Mutating a nanobody against a bacterial PIN domain-containing protein

The surface that this nanobody covered on its target, a bacterial PIN domain-containing protein, was built mostly from helices, with some loop and strand residues alongside. It offered nonpolar side chains, charges of both signs and exposed backbone groups available for hydrogen bonding.

Target sequence: MRILLDTHAFLWALMEPGQLSSRALGLLEDDSTEIMVSAASAWEIATKSRLGKLPGAKRVVADYPAALHGLGAMQLSITTEHALKAGMWPADHRDPFDRMLAAQSDWEKLPLVSCDPAMEQFDIEVIW

Starting nanobody sequence: EVQLVESGGGLVQPGGSLTLSCAASGFTFRKYTMAWYRQAPGKKRELVAGINRRGRTKYMDSVKGRFTISRDNAKNSVYLQMNSLRAEDTAVYYCAAPPFLIGYLFEDNLYWGQGTLVTVSS

Predicted complex (target, then binder):
């Protein structure tokens, strides 16, 4: 099964796995699960860390490839198609990082691992 | 209780080879990233190599092409094959495991073995 982590699920997997649901943790621990992390999450983490809004995230920014390697995750790049979809989606949600994650989830057919109820607006498969 | 037991250290001449082993217990070994660190006298402990649960490897630049990390999930063991050894490879080598899925990113959260000494000298 291939999954896409939202940014909080990624950070919790790295730093506070007790915050993950039993289902999310089970997927991450399953050897057959292919874990994808978006470049949008890298952007969100770097931005919020610079602004002082993500305590403890500086280590993730400082060696992002090691964070991916340690989790066994693969980086999902952003394409023009992802970006156009995120920008044009008629949902009311304004957070561009969340819109990008939803667009990539839909375009790539990757269930999104997220506990954010706002993700329901995007008509994507959300796991929690 | 998590236990990591290193072995295989010793004295070797420059250009020589050693294989380090680490036997792990007290956790579900196959699900976790494993790593080798080293600490030379008077220096900070540094990451040498890591291997994630899928077998993907990462190496510090100075050991690439000379060292190979591997794992045997049936034996709960991780190995470091060290070839073309140099005097600057002299250090105590430590096996490390994270308390979570995360690998070696947060060194203050790792479980450590007692270390095995590698001396590269003429």
């Amino acid at each position: 099964m291939r999954i896409l982590l939202d940014t909080h699920a990624f950070l919790w997997a790295l730093m506070e796995p007790g915050q993950l649901s039993s289902r999310a943790l089970g997927l991450l621990e399953d050897d057959s699960t292919e874990i994808m992390v978006s470049a949008a999450s890298a952007w969100e983490i770097a931005t919020k860390s610079r602004l002082g809004k993500l305590p403890g995230a500086k280590r993730v920014v400082a060696d992002y490839p090691a964070a991916l390697h340690g989790l066994g995750a693969m980086q999902l790049s952003i394409t023009t198609e992802h970006a156009l979809k995120a920008g044009m989606w008629p949902a009311d949600h304004r957070d561009p990082f969340d819109r990008m994650l939803a667009a990539q989830s839909d375009w790539e057919k990757l269930p999104l691992v997220s506990c954010d109820p706002a993700m329901e607006q995007f008509d994507i498969e959300v796991i929690w | 209780e998590v236990q990591l037991v290193e072995s295989g250290g010793g004295l070797v001449q420059p250009g020589g080879s050693l294989t380090l082993s680490c036997a792990a217990s007290g956790f579900t070994f196959r699900k976790y990233t494993m790593a080798w660190y080293r600490q030379a006298p008077g220096k900070k402990r540094e990451l040498v190599a890591g291997i994630n649960r899928r077998g993907r490897t990462k190496y510090m630049d100075s050991v690439k092409g000379r060292f190979t990390i591997s794992r045997d999930n049936a034996k709960n063991s991780v190995y470091l094959q060290m070839n073309s050894l140099r005097a600057e490879d002299t250090a105590v080598y430590y096996c490390a495991a994270p308390p979570f899925l995360i690998g070696y990113l947060f060194e203050d959260n790792l479980y450590w073995g007692q270390g095995t000494l590698v001396t590269v000298s003429s």

Residues are numbered sequentially along each chain, not by an antibody scheme. Every structure and every effect on binding described here came from computation, and none was measured.

In the starting model, the nanobody's CDR1 reached target Asp31 and Gly70. CDR2 gathered around target His69 and hydrogen bonded to the target backbone, while CDR3 spread across target Met15, Pro17, Glu29, Arg59, Ala66 and their neighbours. Each variant was made from the best design so far, called the parent, and compared with it.

Mutating binder phenylalanine 106 to tryptophan, in CDR3, was predicted to be harmless but brought no gain. Phe106 rested against target Met15 and Arg59, and Trp106 did the same. The larger ring found no new partner, which suggests that extra aromatic surface had little to offer here. The parent was kept.

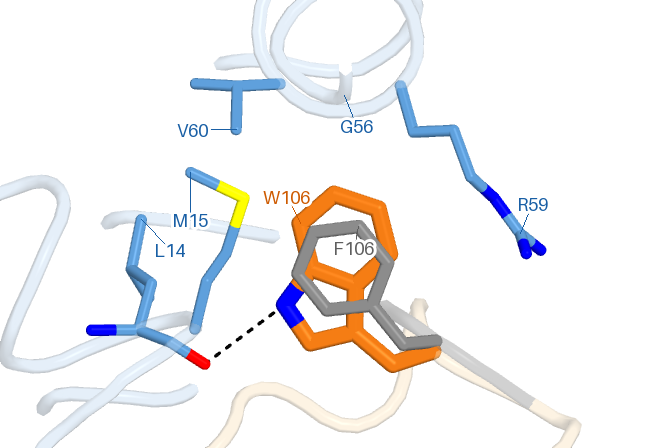
Phenylalanine 106 to tryptophan, with the old side chain in gray, the new one in orange and target residues, including Met15 and Arg59, in blue. These views use one predicted model apiece and draw its polar contacts as dashes; the text counts only contacts that most of the models share.

Changing binder lysine 31 to tyrosine together with leucine 105 to tyrosine lowered predicted affinity. In the parent, Lys31 of CDR1 only grazed target Glu29, whereas Leu105 of CDR3 lay against target Arg59, Val60 and Ala67. The variant could not be placed reliably on the target, so its contacts were unknown. A long, rigid tyrosine may have fitted poorly in the leucine's place, but either mutation could have been responsible, and both were dropped.

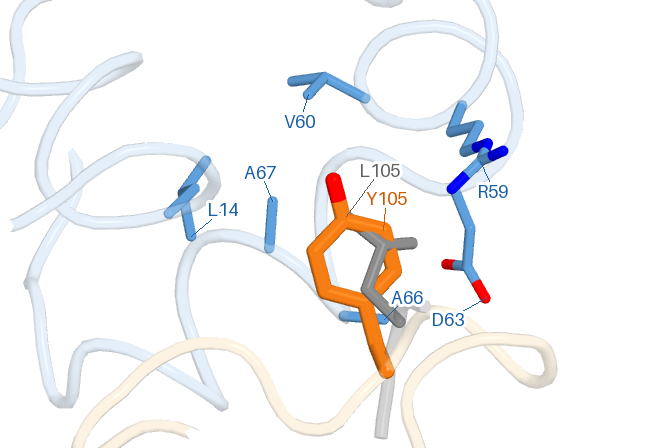
Leucine 105 to tyrosine, near target Arg59, Val60 and Ala67.

A variant combining glycine 103 to alanine and tyrosine 104 to proline in the binder's CDR3 left predicted affinity about level. Position 103 remained at the fringe of target Gly70. Tyr104 had contacted target Ala66 and His69 and hydrogen bonded to the histidine, whereas Pro104 met target Leu14. Binder Ile102 gained contact with target Ala13, but binder Thr33 lost its hydrogen bond to target Gly70, and Leu105 left target Val60 and Ala67. Both substitutions restrict the backbone, and the loop appeared to have traded one set of contacts for a comparable one. Neither was retained.

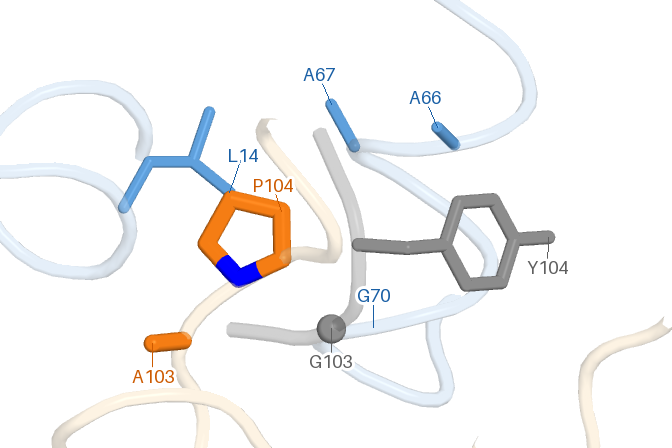
Glycine 103 to alanine and tyrosine 104 to proline, with the parent laid onto the variant's pose near target Leu14, Ala66, Ala67 and Gly70.

Binder leucine 101 to asparagine, paired with leucine 105 to methionine, was predicted to be neutral. Asn101 preserved the leucine's contact with target Glu29 and added a hydrogen bond to it, while Met105 held no lasting contact with the target. Nearby, binder Ile102 settled against target Ala13, Pro17 and Leu25, and Tyr104 lost its hold on target His69. The gains and losses plausibly cancelled, and the parent stayed.

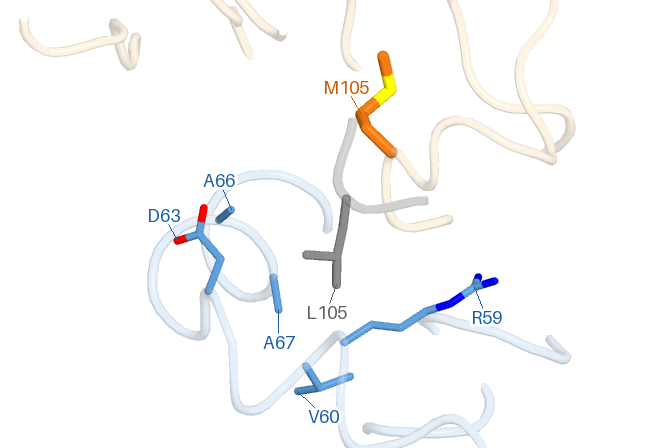
Leucine 105 to methionine, near target Arg59, Val60 and Ala67.

Mutating binder tyrosine 104 to phenylalanine and aspartate 108 to tyrosine was predicted to destabilize the complex. These CDR3 changes removed the hydroxyl from a residue that hydrogen bonded to target His69, and the charge from one that formed a salt bridge with target Arg59. Losing those polar interactions was a reasonable explanation, but the variant gave no dependable binding geometry with which to check it or to divide the blame. It was set aside.

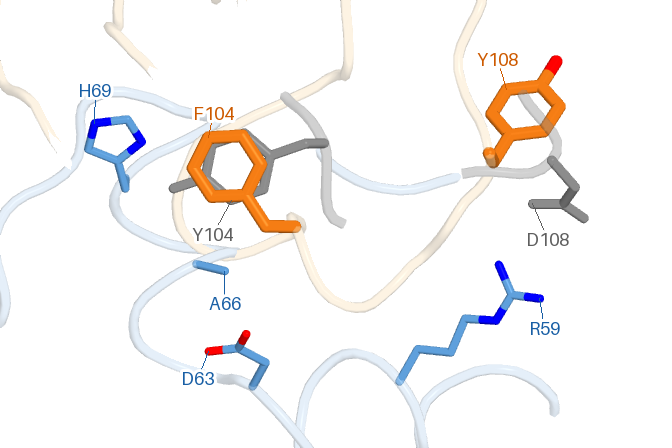
Tyrosine 104 to phenylalanine and aspartate 108 to tyrosine, with the variant laid onto the parent's pose near target Arg59, Asp63, Ala66 and His69.

With binder isoleucine 102 changed to tryptophan and phenylalanine 106 to aspartate, predicted affinity rose. Ile102 had only skirted target Leu14 and Gly70, whereas the larger Trp102 packed against target Met15. Asp106 gave up the phenylalanine's packing on Met15 and Arg59 and formed a salt bridge with that arginine. CDR3 thus seemed to have divided the work, offering a ring to the methionine and a negative charge to the arginine. Neither mutation was tested alone, and both entered the new parent.

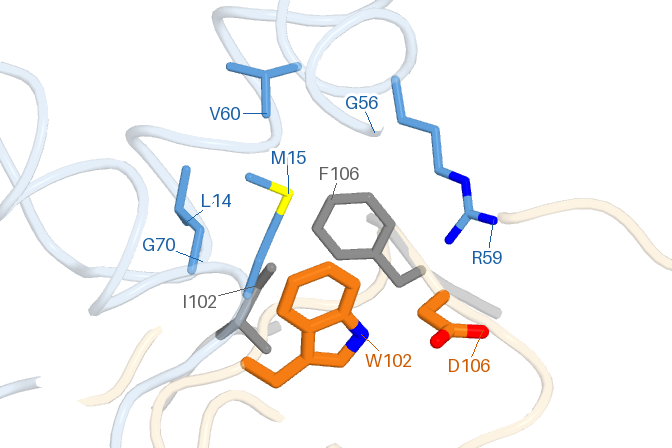
Isoleucine 102 to tryptophan and phenylalanine 106 to aspartate, near target Leu14, Met15, Arg59 and Gly70.

In the binder's CDR2, lysine 58 to histidine was predicted to stabilize the complex. Lys58 had paired with target Asp63 in the starting model, but in the current parent it simply leaned on target Ala66 and His69. His58 kept those partners and added target Pro65, so a compact ring may have suited this helical surface better than a flexible chain. Elsewhere, binder Asn52 gained a backbone hydrogen bond to His69, Phe100 met target Pro17 and Leu101 met target Glu29, although Arg56 left target Met74. His58 was carried forward.

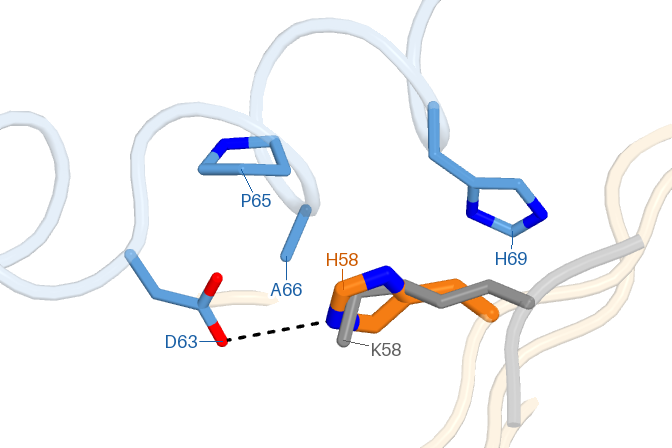
Lysine 58 to histidine, near target Asp63, Pro65, Ala66 and His69.

Changing that binder position again, histidine 58 to leucine, made little difference to predicted affinity. Leu58 touched target Ala66 and His69 but not Pro65, and binder Arg53 lost its hydrogen bond to the backbone of target Leu71. Because leucine did about as well, neither the ring nor the Pro65 contact appeared essential. A medium-sized, largely uncharged side chain may have been what mattered. The parent kept His58.

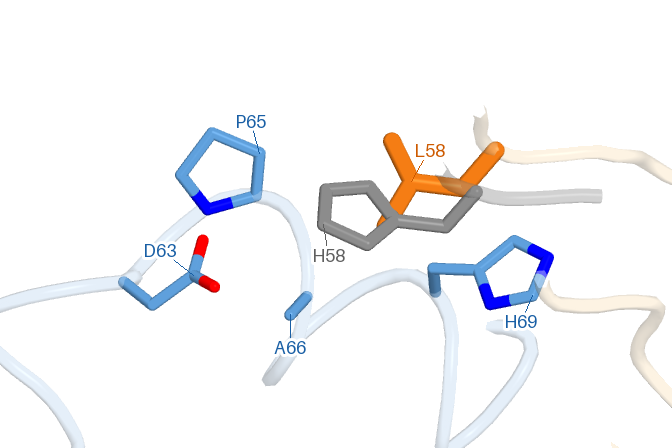
Histidine 58 to leucine, near target Pro65, Ala66 and His69.

Predicted affinity fell sharply when binder glycine 50 was mutated to histidine. Gly50 of CDR2 made only marginal contact with target His69, and no trustworthy model of the variant complex emerged. Glycine has no side chain, so a ring here may have crowded His69 or the neighbouring binder residues. A position with little contact can still matter for the room it leaves. The glycine stayed.

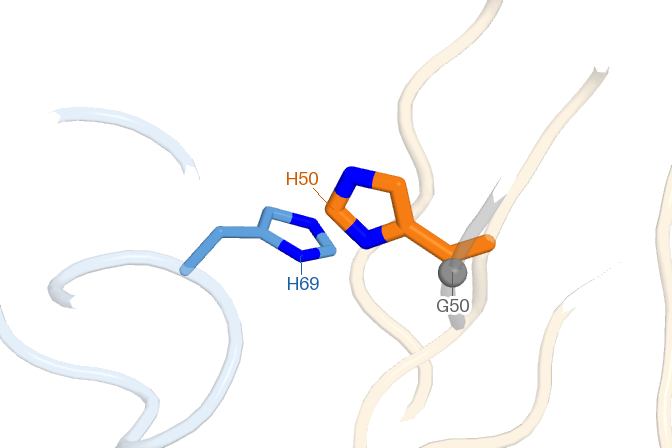
Glycine 50 to histidine, beside target His69.

Binder isoleucine 51 to threonine, together with threonine 57 to asparagine, was predicted to stabilize the complex greatly. Both CDR2 positions scarcely reached target His69, before or after, so their own contacts did not explain the result. The gains lay elsewhere: binder Arg54 packed against target Gly72, and binder Tyr104 hydrogen bonded to the backbone of target Ala66. The mutations may have adjusted how the loops sat on the target, though their separate roles were unknown. This variant became the parent.

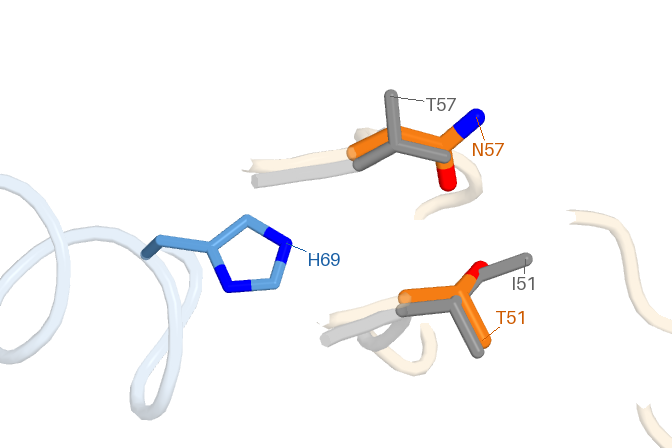
Isoleucine 51 to threonine and threonine 57 to asparagine, with target His69.

Shortening binder leucine 101 to valine was predicted to be harmful. Leu101 lay against target Glu29, while Val101 found no consistent partner. Binder Thr33 and Trp102 also lost their packing on target Gly70, and Tyr104 lost its bond to the Ala66 backbone, with only a renewed contact between binder Arg56 and target Met74 in return. Asparagine, which matches leucine in length, had kept the Glu29 contact earlier, so valine was perhaps too short or branched too close to the backbone. Leu101 was retained.

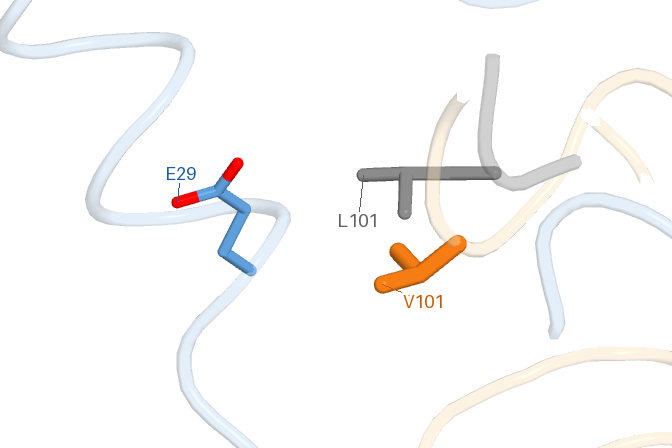
Leucine 101 to valine, beside target Glu29.

In CDR1, binder threonine 33 to glutamine caused a large fall in predicted affinity. Thr33 sat against target Gly70 and hydrogen bonded to its backbone, but the variant's position on the target was too uncertain to interpret. A glycine on a helix lets a partner approach closely, and the longer glutamine probably could not fit where threonine did. The mutation was discarded.

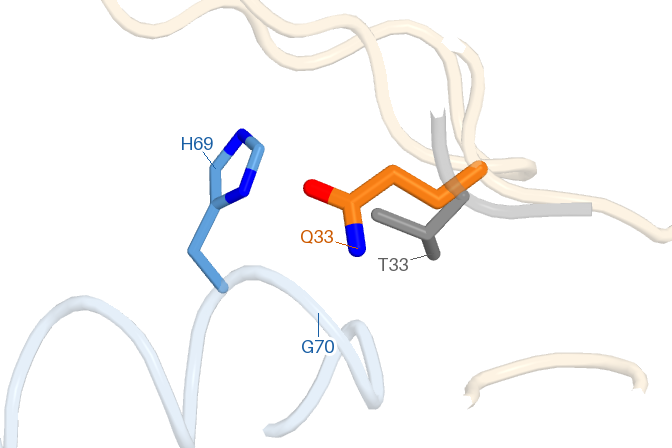
Threonine 33 to glutamine, near target His69 and Gly70.

The combination of binder asparagine 57 to aspartate and phenylalanine 100 to valine was predicted to destabilize the complex. Phe100 of CDR3 spanned target Pro17 and Leu25, whereas Val100 reached only Pro17. Position 57 remained peripheral to target His69, but binder Arg54 lost its contact with target Gly72. Reduced nonpolar coverage, the new charge in CDR2 or both could have accounted for the decline. The parent was unchanged.

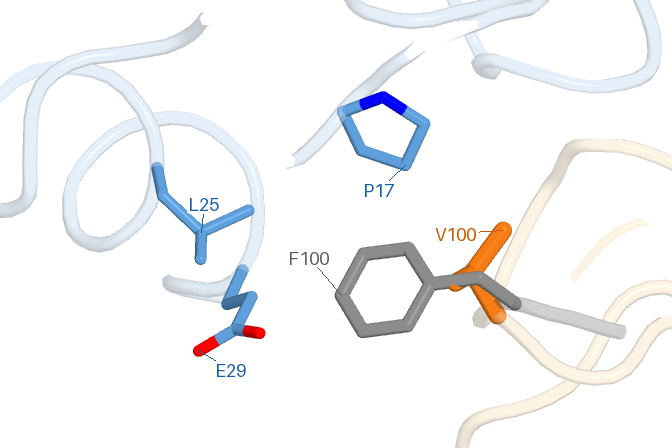
Phenylalanine 100 to valine, near target Pro17, Leu25 and Glu29.

Mutating binder phenylalanine 100 to histidine was predicted to be harmless. His100 still covered target Pro17 and Leu25 and added a hydrogen bond to target Glu29, while binder Trp102 lost contact with target Gly70. A more polar ring could apparently do the same job, but the extra hydrogen bond brought no net advantage, and Phe100 remained.

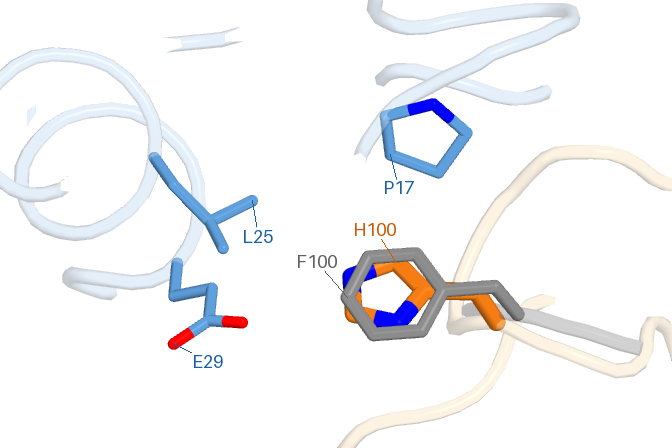
Phenylalanine 100 to histidine, near target Pro17, Leu25 and Glu29.

When binder phenylalanine 100 to glycine was combined with tyrosine 104 to phenylalanine, predicted affinity fell steeply. Gly100 had no side chain to lay on target Pro17 and Leu25. Phe104 still touched target Gly70 but lost the tyrosine's packing and hydrogen bonds at Ala66 and His69. Binder Trp102 also lost its bond to the backbone of target Ala13 and its contact with Gly70, and Leu105 shifted from target Ala66 to Val60. Much of CDR3 seemed to have loosened. Both variants containing Phe104 fared poorly, hinting that the hydroxyl mattered, but each carried another mutation. Neither change was kept.

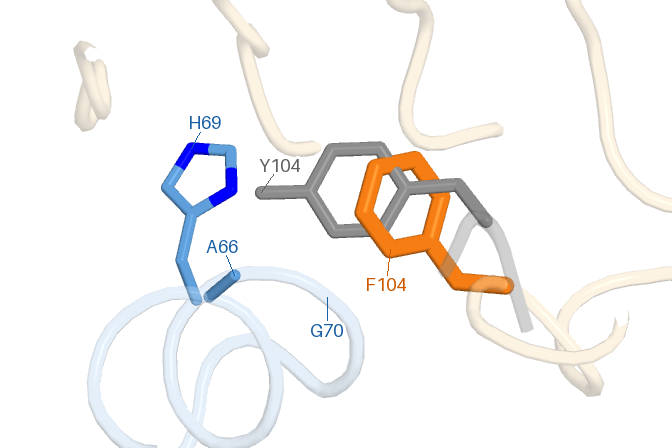
Tyrosine 104 to phenylalanine, near target Ala66, His69 and Gly70.

The best design overall carried isoleucine 51 to threonine, threonine 57 to asparagine, lysine 58 to histidine, isoleucine 102 to tryptophan and phenylalanine 106 to aspartate. Its predicted affinity was far above that of the starting nanobody, and its interface was modelled with confidence.

Final nanobody sequence: EVQLVESGGGLVQPGGSLTLSCAASGFTFRKYTMAWYRQAPGKKRELVAGTNRRGRNHYMDSVKGRFTISRDNAKNSVYLQMNSLRAEDTAVYYCAAPPFLWGYLDEDNLYWGQGTLVTVSS

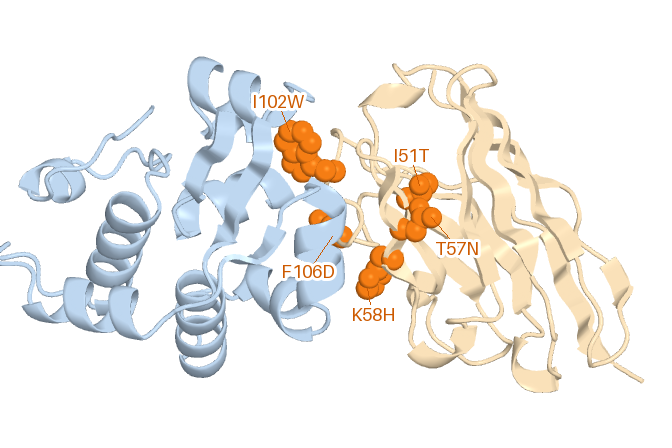
The whole final complex, with the target in pale blue, the binder in pale orange and the side chains that differ from the start as orange spheres.

Taken together, the predictions favored a binder that fitted closely around target His69 and Gly70. That meant small binder residues at Thr33 and Gly50, hydrogen bonds from Asn52 and the Arg56 backbone, and histidine or leucine rather than lysine at position 58. Thr51 and Asn57 were favored as a pair, probably for indirect reasons. Binder Arg53 and Arg54, which were never varied, bonded to the target backbone, and Arg53 also paired with target Asp31.

In CDR3, the predictions favored a ring at position 100 over target Pro17 and Leu25, and enough reach at 101 to meet target Glu29. In the final model, the large Trp102 lay against target Ala13, Leu25, Leu28, Glu29, Gly70 and Leu71, Tyr104 hydrogen bonded to Ala66 and His69, and Leu105 covered Ala66 and Ala67, although positions 104 and 105 had tolerated proline and methionine in early paired variants. An acidic residue near target Arg59 also seemed suitable, with binder Glu107 rather than Asp106 supplying the final salt bridge. The changes that the predictions advised against were added bulk at positions 33 and 50, valine at 101 and, with less certainty because they came in pairs, removal of the ring at 100 or the hydroxyl at 104.